# Mutational analysis of a nanobody designed against an ArsR family regulator

The target is an ArsR family transcriptional regulator from *Azospirillum*.

Target sequence: MSMSDQVRRVFDADRRLTCLRILCEGGGRASSSTLEKSLRLFSFGRVDRASTNADVRWLAAAGLVETEELRPDLLAVTISARGERVARGEEFIEGVSRPSRD

Starting nanobody, numbered sequentially along the chain: QVQLQESGGGLVQAGGSLRLSCAASGTISRFNIMGWYRQAPGKEREFVATITRSGSTNYADSVKGRFTISRDNAKNTVYLQMNSLKPEDTAVYYCAVLSFDPDNVDADDLYWGQGTQVTVSS

Predicted structure:
């Protein structure tokens, strides 16, 4: 695995954790549009709808969120109980960063 | 709708401190994330800090250790304590609130304040 791939995996993992934490703070459900805005607003990087939807679908495949297609390119995203545990650092899954301790 | 009122900006000498406040009023969901951004002349608006309703914080590297974000949930007010100020901190500081409605995700929205000027002289 190259150094570039390692950096990319860390960014992906941080972004995914951020999605889960945003969902928890948002009452457990948000659109992929709101998640995109949140990622752009409170994190760094070039985030668009396509990359946000890709993160959401990855999280869904991992059992951390559930999704519903509202319109083309727009998902409603609901955090699962397992997703909440991962967001709080109570469970670890490869591909999602561990949150800072409080 | 949500209205944001910023205060606390001003002129300060390098090494000094300022405390910014931003009160959110109107119909605001109890589910929200608050933050501060800043924009210097000729530069892009830049992330400074965020705080969630539960109190989790995130900071830009350039301000870590010098700035502290906090909030009063009962007043829907976010604060930014800025210590050890440097000339490069000179900017208009904007308050931002991301409001969530989990029963109607189409009602989620992002609100910005009008900004408050912070000027740090050498």
């Amino acid at each position: 695995m190259s150094m570039s791939d390692q950096v990319r995996r860390v960014f992906d993992a941080d972004r995914r954790l951020t999605c889960l934490r945003i969902l928890c703070e948002g009452g457990g459900r948000a659109s992929s549009s709101t998640l995109e805005k949140s990622l752009r607003l409170f994190s760094f990087g070039r985030v668009d709808r396509a990359s946000t939807n890709a993160d959401v679908r990855w999280l869904a495949a991992a059992g951390l969120v559930e999704t519903e297609e509202l319109r083309p390119d727009l998902l409603a995203v609901t955090i699962s109980a397992r997703g909440e545990r991962v967001a709080r650092g109570e469970e670890f899954i490869e591909g999602v960063s561990r949150p800072s301790r409080d | 709708q949500v209205q944001l009122q910023e205060s606390g900006g001003g002129l300060v000498q390098a090494g000094g401190s300022l405390r910014l406040s931003c009160a959110a009023s109107g119909t605001i969901s109890r589910f929200n994330i608050m933050g501060w951004y800043r924009q210097a002349p000729g530069k892009e608006r830049e992330f400074v800090a965020t705080i969630t309703r539960s109190g989790s914080t995130n900071y830009a590297d350039s301000v870590k250790g010098r700035f502290t974000i906090s909030r009063d949930n009962a007043k829907n007010t976010v604060y930014l304590q800025m210590n050890s100020l440097k000339p490069e901190d000179t900017a208009v500081y904007y308050c931002a609130v991301l409001s969530f409605d989990p029963d109607n995700v189409d009602a989620d929205d992002l609100y910005w304040g009008q900004g408050t000027q912070v000027t740090v002289s050498s």

All structures and binding effects described here are computed predictions, not experimental measurements.

## 1. Ser54Arg and Pro102Tyr

As far as binding the target goes, Ser54Arg with Pro102Tyr is predicted to be detrimental. In CDR2, Ser54 hydrogen-bonds to target Glu25 through both side chain and backbone, whereas arginine, despite its complementary charge, only grazes target Cys24 and Glu25. In CDR3, Pro102 rests on target Gly27, while tyrosine lies against target Arg29. Binder Asp109 gains polar contacts with target Thr34 and Lys37, apparently without compensating. Either mutation could be responsible, and the starting sequence remains the working design.

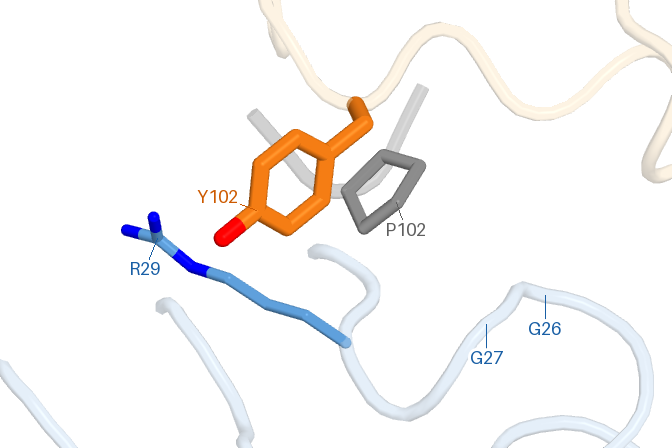
Pro102Tyr, with the old side chain in gray, the new one in orange, and target Gly26, Gly27 and Arg29 in blue. The close-ups each come from a single predicted structure, whose polar contacts are dashed; only those that persist from model to model count as bonds in the text.

## 2. Asn58Tyr and Ala107Ser

For the binder carrying Asn58Tyr and Ala107Ser, predicted association is favored over that of the working design. Asn58 in CDR2 hydrogen-bonds to the backbone of target Phe42; tyrosine instead packs against that residue and hydrogen-bonds to target Arg21. Position 107 in CDR3 has no stable contact in either form. Tyrosine, offering both a ring and a hydroxyl, is the likelier contributor, although this step does not isolate it. Both mutations are carried forward.

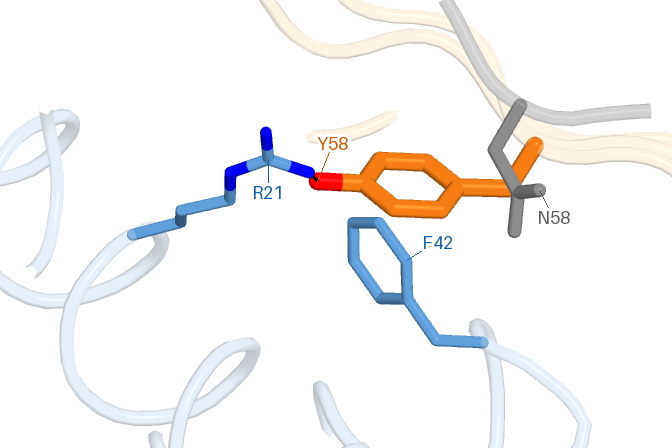
Asn58Tyr beside target Arg21 and Phe42.

## 3. Asn32Asp

With Asn32Asp, modelled binding is essentially unaffected. Neither side chain at this CDR1 position engages the target steadily, which may explain why the added charge is tolerated. Small changes elsewhere, including loss of the hydrogen bond from binder Asp108 to target Ser33, carry no evident net cost. The mutation is not retained.

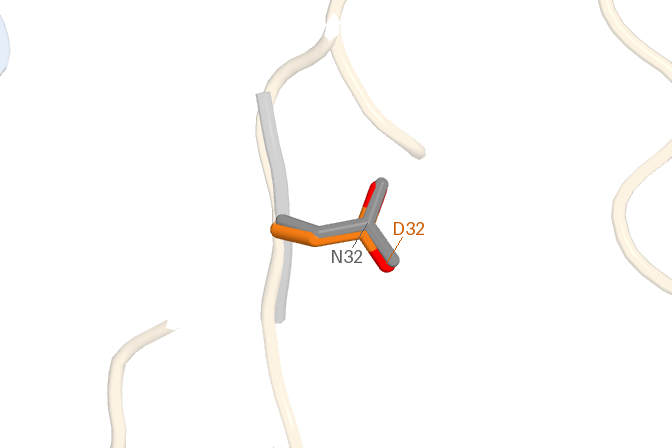
Asn32Asp, with no target residue near enough to be drawn.

## 4. Asp108His

With Asp108His, affinity for the target is expected to decrease sharply. Asp108 in CDR3 hydrogen-bonds to target Ser33, Thr34 and Lys37, and also forms a salt bridge with that lysine. Histidine keeps the Ser33 bond and some packing but loses the other polar interactions. A small, negatively charged side chain seems to suit this helical surface far better than a bulky, mostly neutral ring. Asp108 stays.

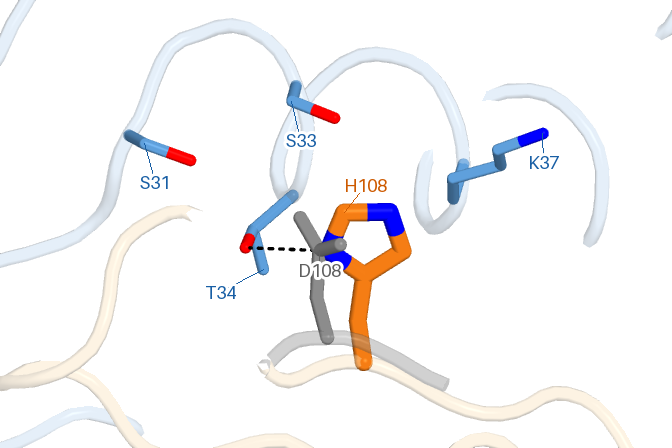
Asp108His with target Ser31, Ser33, Thr34 and Lys37.

## 5. Phe100Thr

Phe100Thr leaves predicted affinity greatly diminished relative to the working design. Phe100 in CDR3 lies against target Gly26 and Thr34, where glycine's lack of a side chain plausibly lets a broad ring approach closely. The threonine variant cannot be placed reliably on the target, so its contacts are unknown; the short side chain may simply be unable to cover this surface. Phenylalanine is kept.

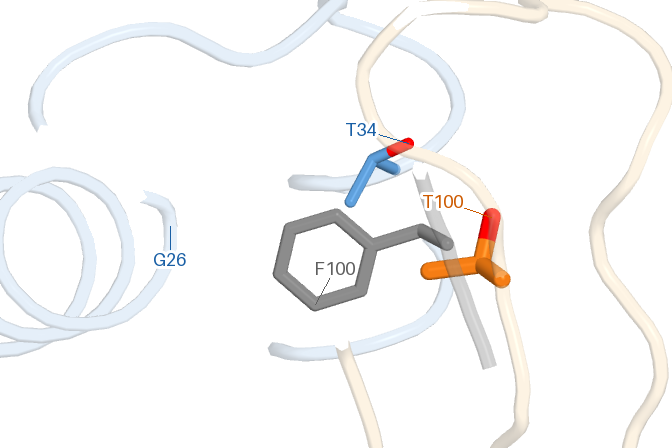
Phe100Thr near target Gly26 and Thr34.

## 6. Leu110Lys

For binding to the target, Leu110Lys is computed to be strongly detrimental. Leu110 in CDR3 packs against target Leu41, which lysine scarcely reaches. Lysine also brings a positive charge to a hydrophobic contact near target Lys37, a likely further penalty. A new backbone hydrogen bond from binder Arg53 to target Glu25 does not rescue the variant, which is discarded.

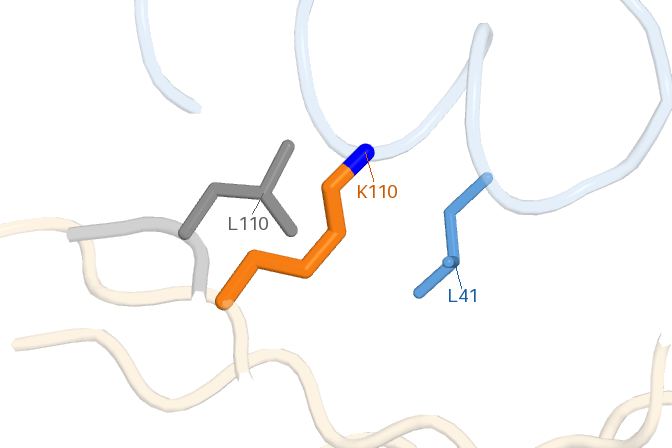
Leu110Lys opposite target Leu41.

## 7. Asp103Ile and Asp108His

For the binder carrying Asp103Ile and Asp108His, modelled association is heavily disfavored. Asp103 in CDR3 forms a salt bridge with target Arg29, while isoleucine finds no lasting partner. His108 merely rests on target Thr34, with none of the aspartate's polar network. Because Asp108His alone already causes a large predicted loss, this step says little about position 103. Neither mutation is kept.

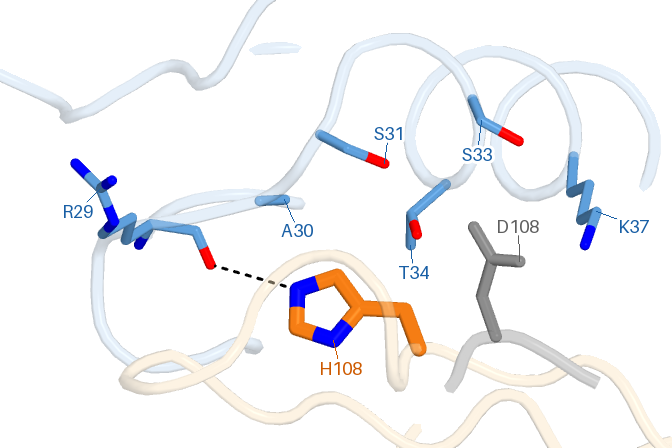
Asp108His in the double mutant, with target residues including Arg29, Ser33, Thr34 and Lys37.

## 8. Asp108Ala

With Asp108Ala, predicted binding suffers. Alanine preserves packing on target Thr34 and Lys37, and its backbone still hydrogen-bonds to the lysine, but the carboxylate's interactions disappear. The loss is milder than with histidine, suggesting that removing the carboxylate has one cost and accommodating a ring adds another. The working design is unchanged.

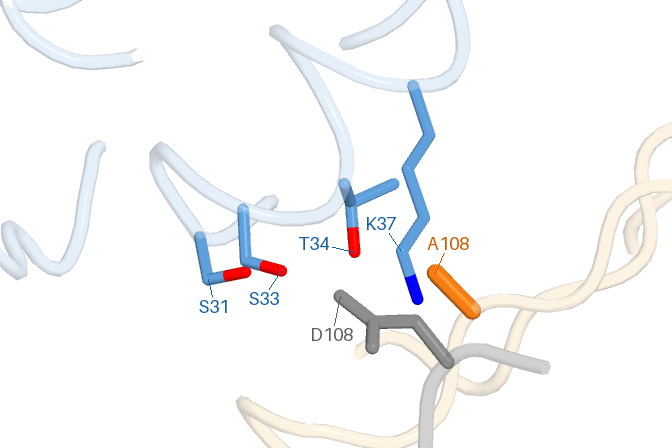
Asp108Ala with target Ser31, Ser33, Thr34 and Lys37.

## 9. Ser56Pro

After Ser56Pro, affinity is expected to stay about the same. Serine and proline at this CDR2 position both only brush target Glu25. There is apparently little interaction to lose, and the loop seems to tolerate proline's restricted backbone. The mutation is not adopted.

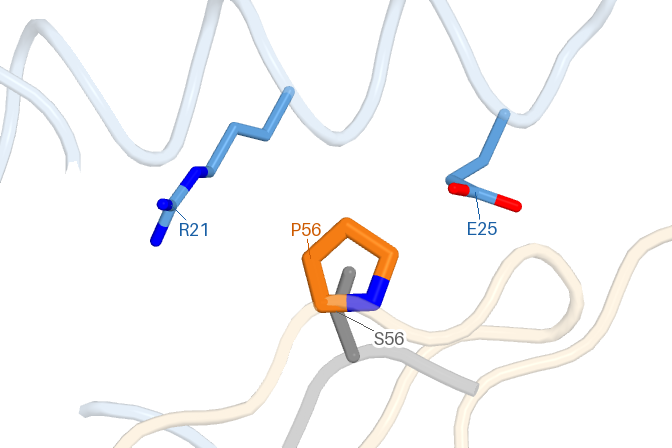
Ser56Pro near target Arg21 and Glu25.

## 10. Leu110Ile

Leu110Ile improves predicted affinity over the working design. Isoleucine maintains the contact with target Leu41 and adds one with target Lys37. It remains hydrophobic, unlike the lysine of step 6, and its earlier branch point may fit better against the aliphatic stem of Lys37. The gain comes despite lost packing of binder Ile33 on target Leu41 and binder Phe47 on target Phe42. Ile110 enters the working design.

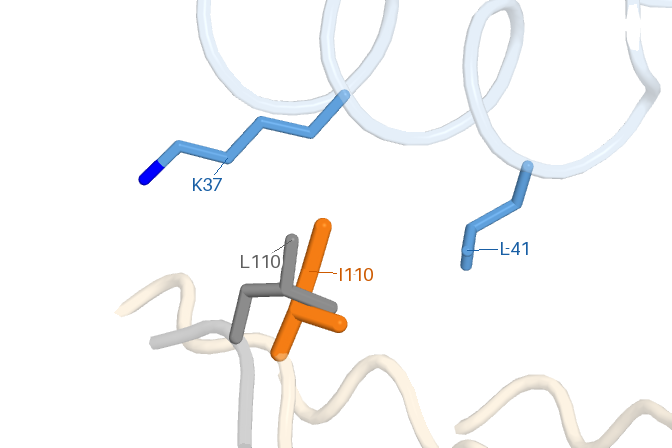
Leu110Ile beside target Lys37 and Leu41.

## 11. Ser99Arg

As far as predicted binding goes, Ser99Arg is detrimental. Neither residue at this CDR3 position makes a persistent target contact, and the only change elsewhere is that binder Val105 parts from target Leu74. The contacts do not clearly explain the result, although an indirect effect on loop shape is possible. Ser99 stays.

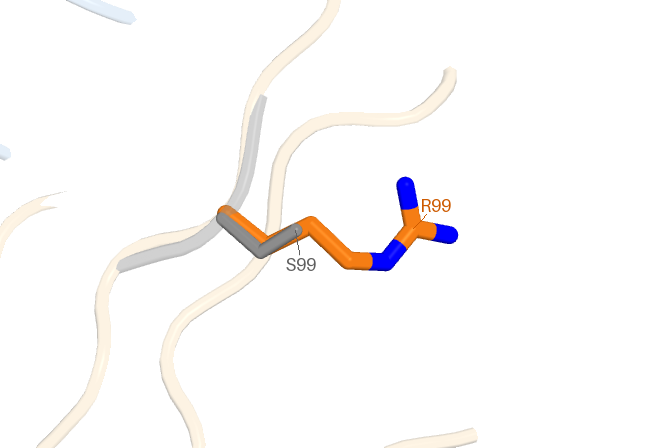
Ser99Arg, with no target residue close enough to appear.

## 12. Leu98Glu

For the binder carrying Leu98Glu, computed association is strongly disfavored. Leu98 in CDR3 sits against target Lys37, Ser38 and Leu41. Glutamate might seem a natural partner for the lysine, but no dependable arrangement of the complex emerges. A reasonable inference is that burying a charge in place of nonpolar packing costs more than an ion pair could repay. Leucine is retained.

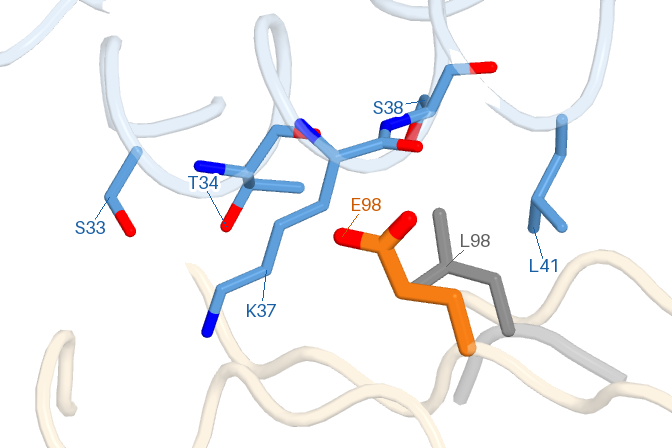
Leu98Glu with target residues including Lys37, Ser38 and Leu41.

## 13. Pro102Arg

Under Pro102Arg, modelled binding suffers. In the working design, Pro102 contacts target Gly26 and Arg29. Arginine hydrogen-bonds to the backbone of target Gly27 and lies against Gly27 and Arg29, but binder Asp103 loses its salt bridge to Arg29, and binder Val105 leaves target Leu74. Adjacent positive charges or the loss of proline's rigidity may outweigh the new bond. Proline is kept.

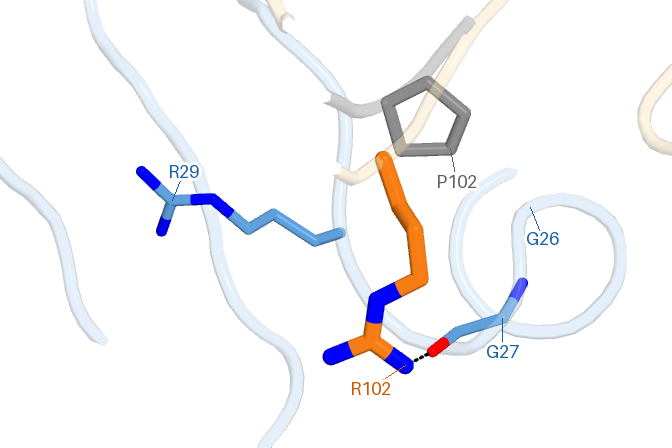
Pro102Arg beside target Gly26, Gly27 and Arg29.

## 14. Pro102Arg and Asp103Ile

When Pro102Arg is combined with Asp103Ile, affinity is expected to fall steeply. Arg102 again engages target Gly27 and Arg29, Ile103 offers nothing in place of the salt bridge, and binder Tyr58 loses its hold on target Arg21. The larger loss than in step 13 suggests that Asp103Ile is harmful in this background. Since Pro102Arg alone already breaks the bridge, that contact cannot be the whole explanation. Both mutations are dropped.

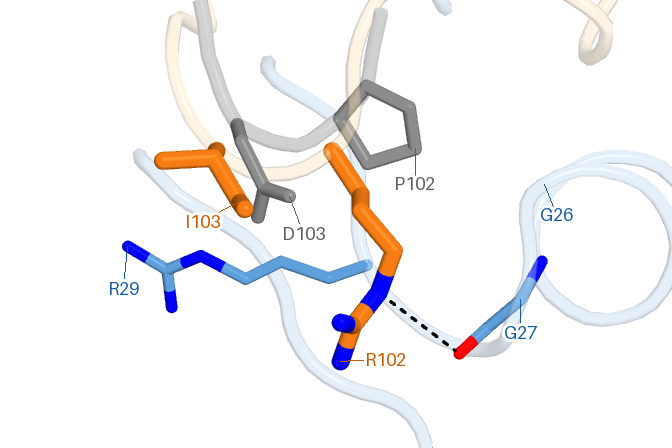
Pro102Arg and Asp103Ile with target Gly26, Gly27 and Arg29.

## 15. Phe31Leu and Leu98Ser

Phe31Leu with Leu98Ser leaves predicted affinity far below that of the working design. Phe31 in CDR1 covers target Gly26, whereas leucine makes no stable contact. Ser98 only skims target Ser38, giving up the packing on target Lys37 and Leu41, and binder Pro102 and Asp103 also lose their contacts. Both mutations remove nonpolar surface, but their shares of the loss cannot be separated. Neither is retained.

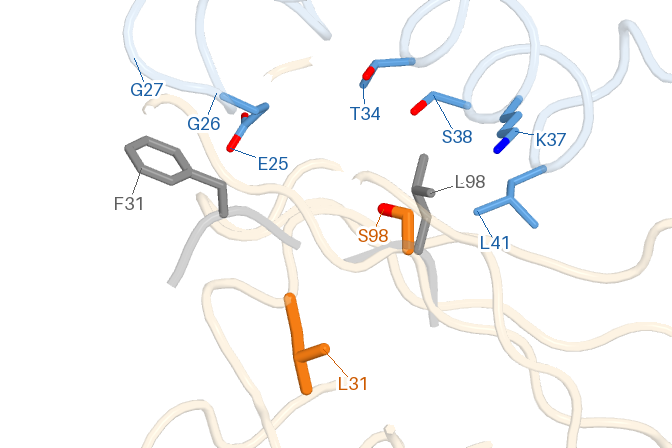
Leu98Ser and Phe31Leu with target residues including Gly26, Lys37, Ser38 and Leu41.

## 16. Thr50Val

For binding to the target, Thr50Val is predicted to be neutral. Threonine and valine have nearly the same shape, and both meet target Phe42 from this CDR2 position. The hydroxyl therefore seems neither necessary nor costly. The working design keeps threonine.

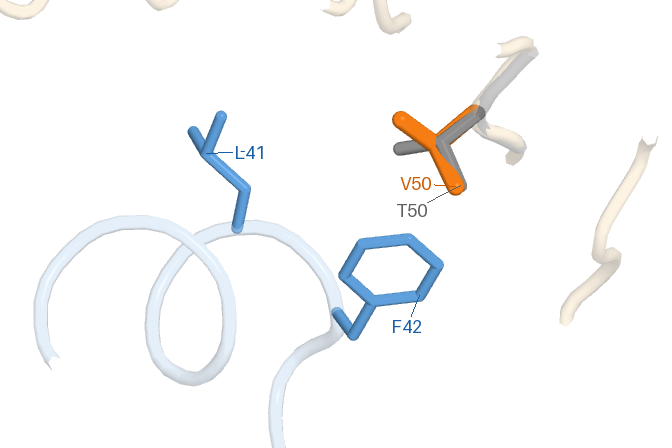
Thr50Val next to target Leu41 and Phe42.

## 17. Ser56Leu

For the binder carrying Ser56Leu, predicted association is favored over that of the working design. Where serine hardly reaches target Glu25, leucine packs against target Arg21. Its greater reach probably supplies a nonpolar contact that neither serine nor proline can make. Nearby packing also shifts: binder Phe47 regains target Phe42 and binder Thr50 meets target Leu41, while binder Tyr58 and Ile110 stop packing on target Arg21 and Leu41, respectively. Leu56 is carried forward.

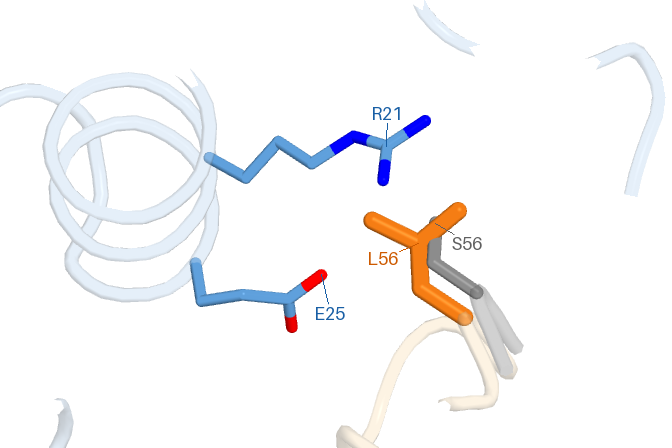
Ser56Leu with target Arg21 and Glu25.

## 18. Asp103Ile and Asp108Glu

With Asp103Ile and Asp108Glu, computed binding suffers severely. Ile103 again forfeits the salt bridge to target Arg29. Glu108 preserves hydrogen bonds to target Ser33 and Thr34 and the salt bridge to target Lys37, but loses the bond to the Thr34 backbone and its own backbone bond to Lys37. The longer side chain may fit less closely, although its effect cannot be separated from that of Asp103Ile. Neither mutation is adopted.

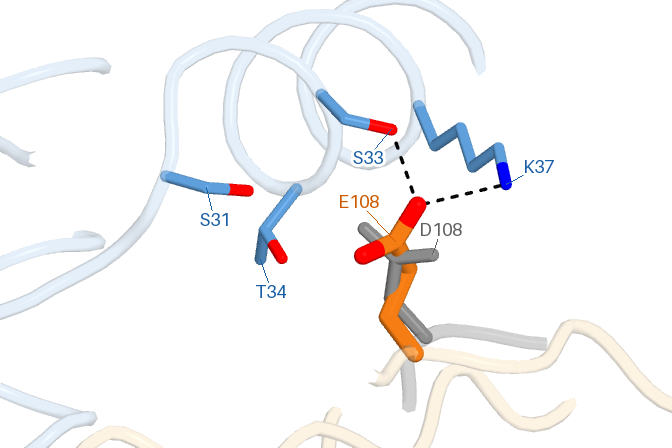
Asp108Glu with target Ser31, Ser33, Thr34 and Lys37.

## The final design and the target's preferences

The best design overall carries Ser56Leu, Asn58Tyr, Ala107Ser and Leu110Ile. It is predicted to bind far better than the starting nanobody, and its interface is modelled with confidence.

Final sequence: QVQLQESGGGLVQAGGSLRLSCAASGTISRFNIMGWYRQAPGKEREFVATITRSGLTYYADSVKGRFTISRDNAKNTVYLQMNSLKPEDTAVYYCAVLSFDPDNVDSDDIYWGQGTQVTVSS

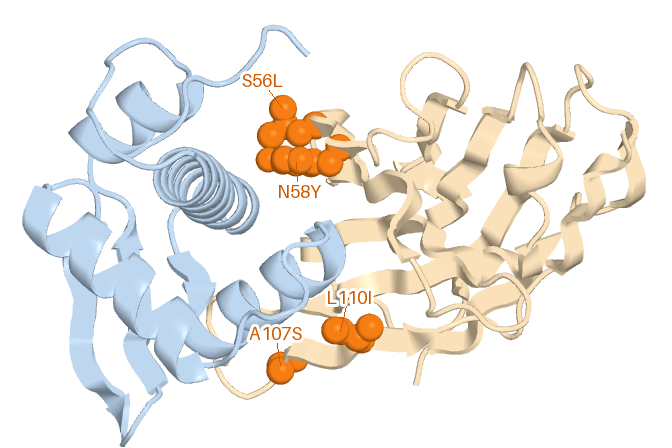
The final complex, with the target in pale blue, the binder in pale orange and the side chains that differ from the start as orange spheres.

The predictions favor a CDR3 that combines nonpolar packing with well-placed acidic residues. The clearest preferences are for leucine at 98 against target Lys37, Ser38 and Leu41, an aromatic ring at 100 over target Gly26 and Thr34, and aspartate at 108 bonded to target Ser33, Thr34 and Lys37. Position 110 favors a branched hydrophobic residue, with isoleucine the best of those tried. Pro102 and Asp103 are best preserved beside target Arg29, although position 103 is never mutated alone.

In CDR2, the predictions favor larger side chains that reach target Arg21 and Phe42: leucine at 56 and, probably, tyrosine at 58. Position 50 accepts threonine or valine. Binder Phe31, Tyr37, Phe47, Thr52, Ser54, Val105 and Asp106 are among the other modelled contacts, but their individual importance is untested.

The predictions disfavor charge at 98 or 110, a small polar residue at 100, arginine at 99 or 102, and loss of the carboxylate at 108. A nearby opposite charge or a new hydrogen bond is, on this evidence, insufficient reason to give up a side chain that already fits.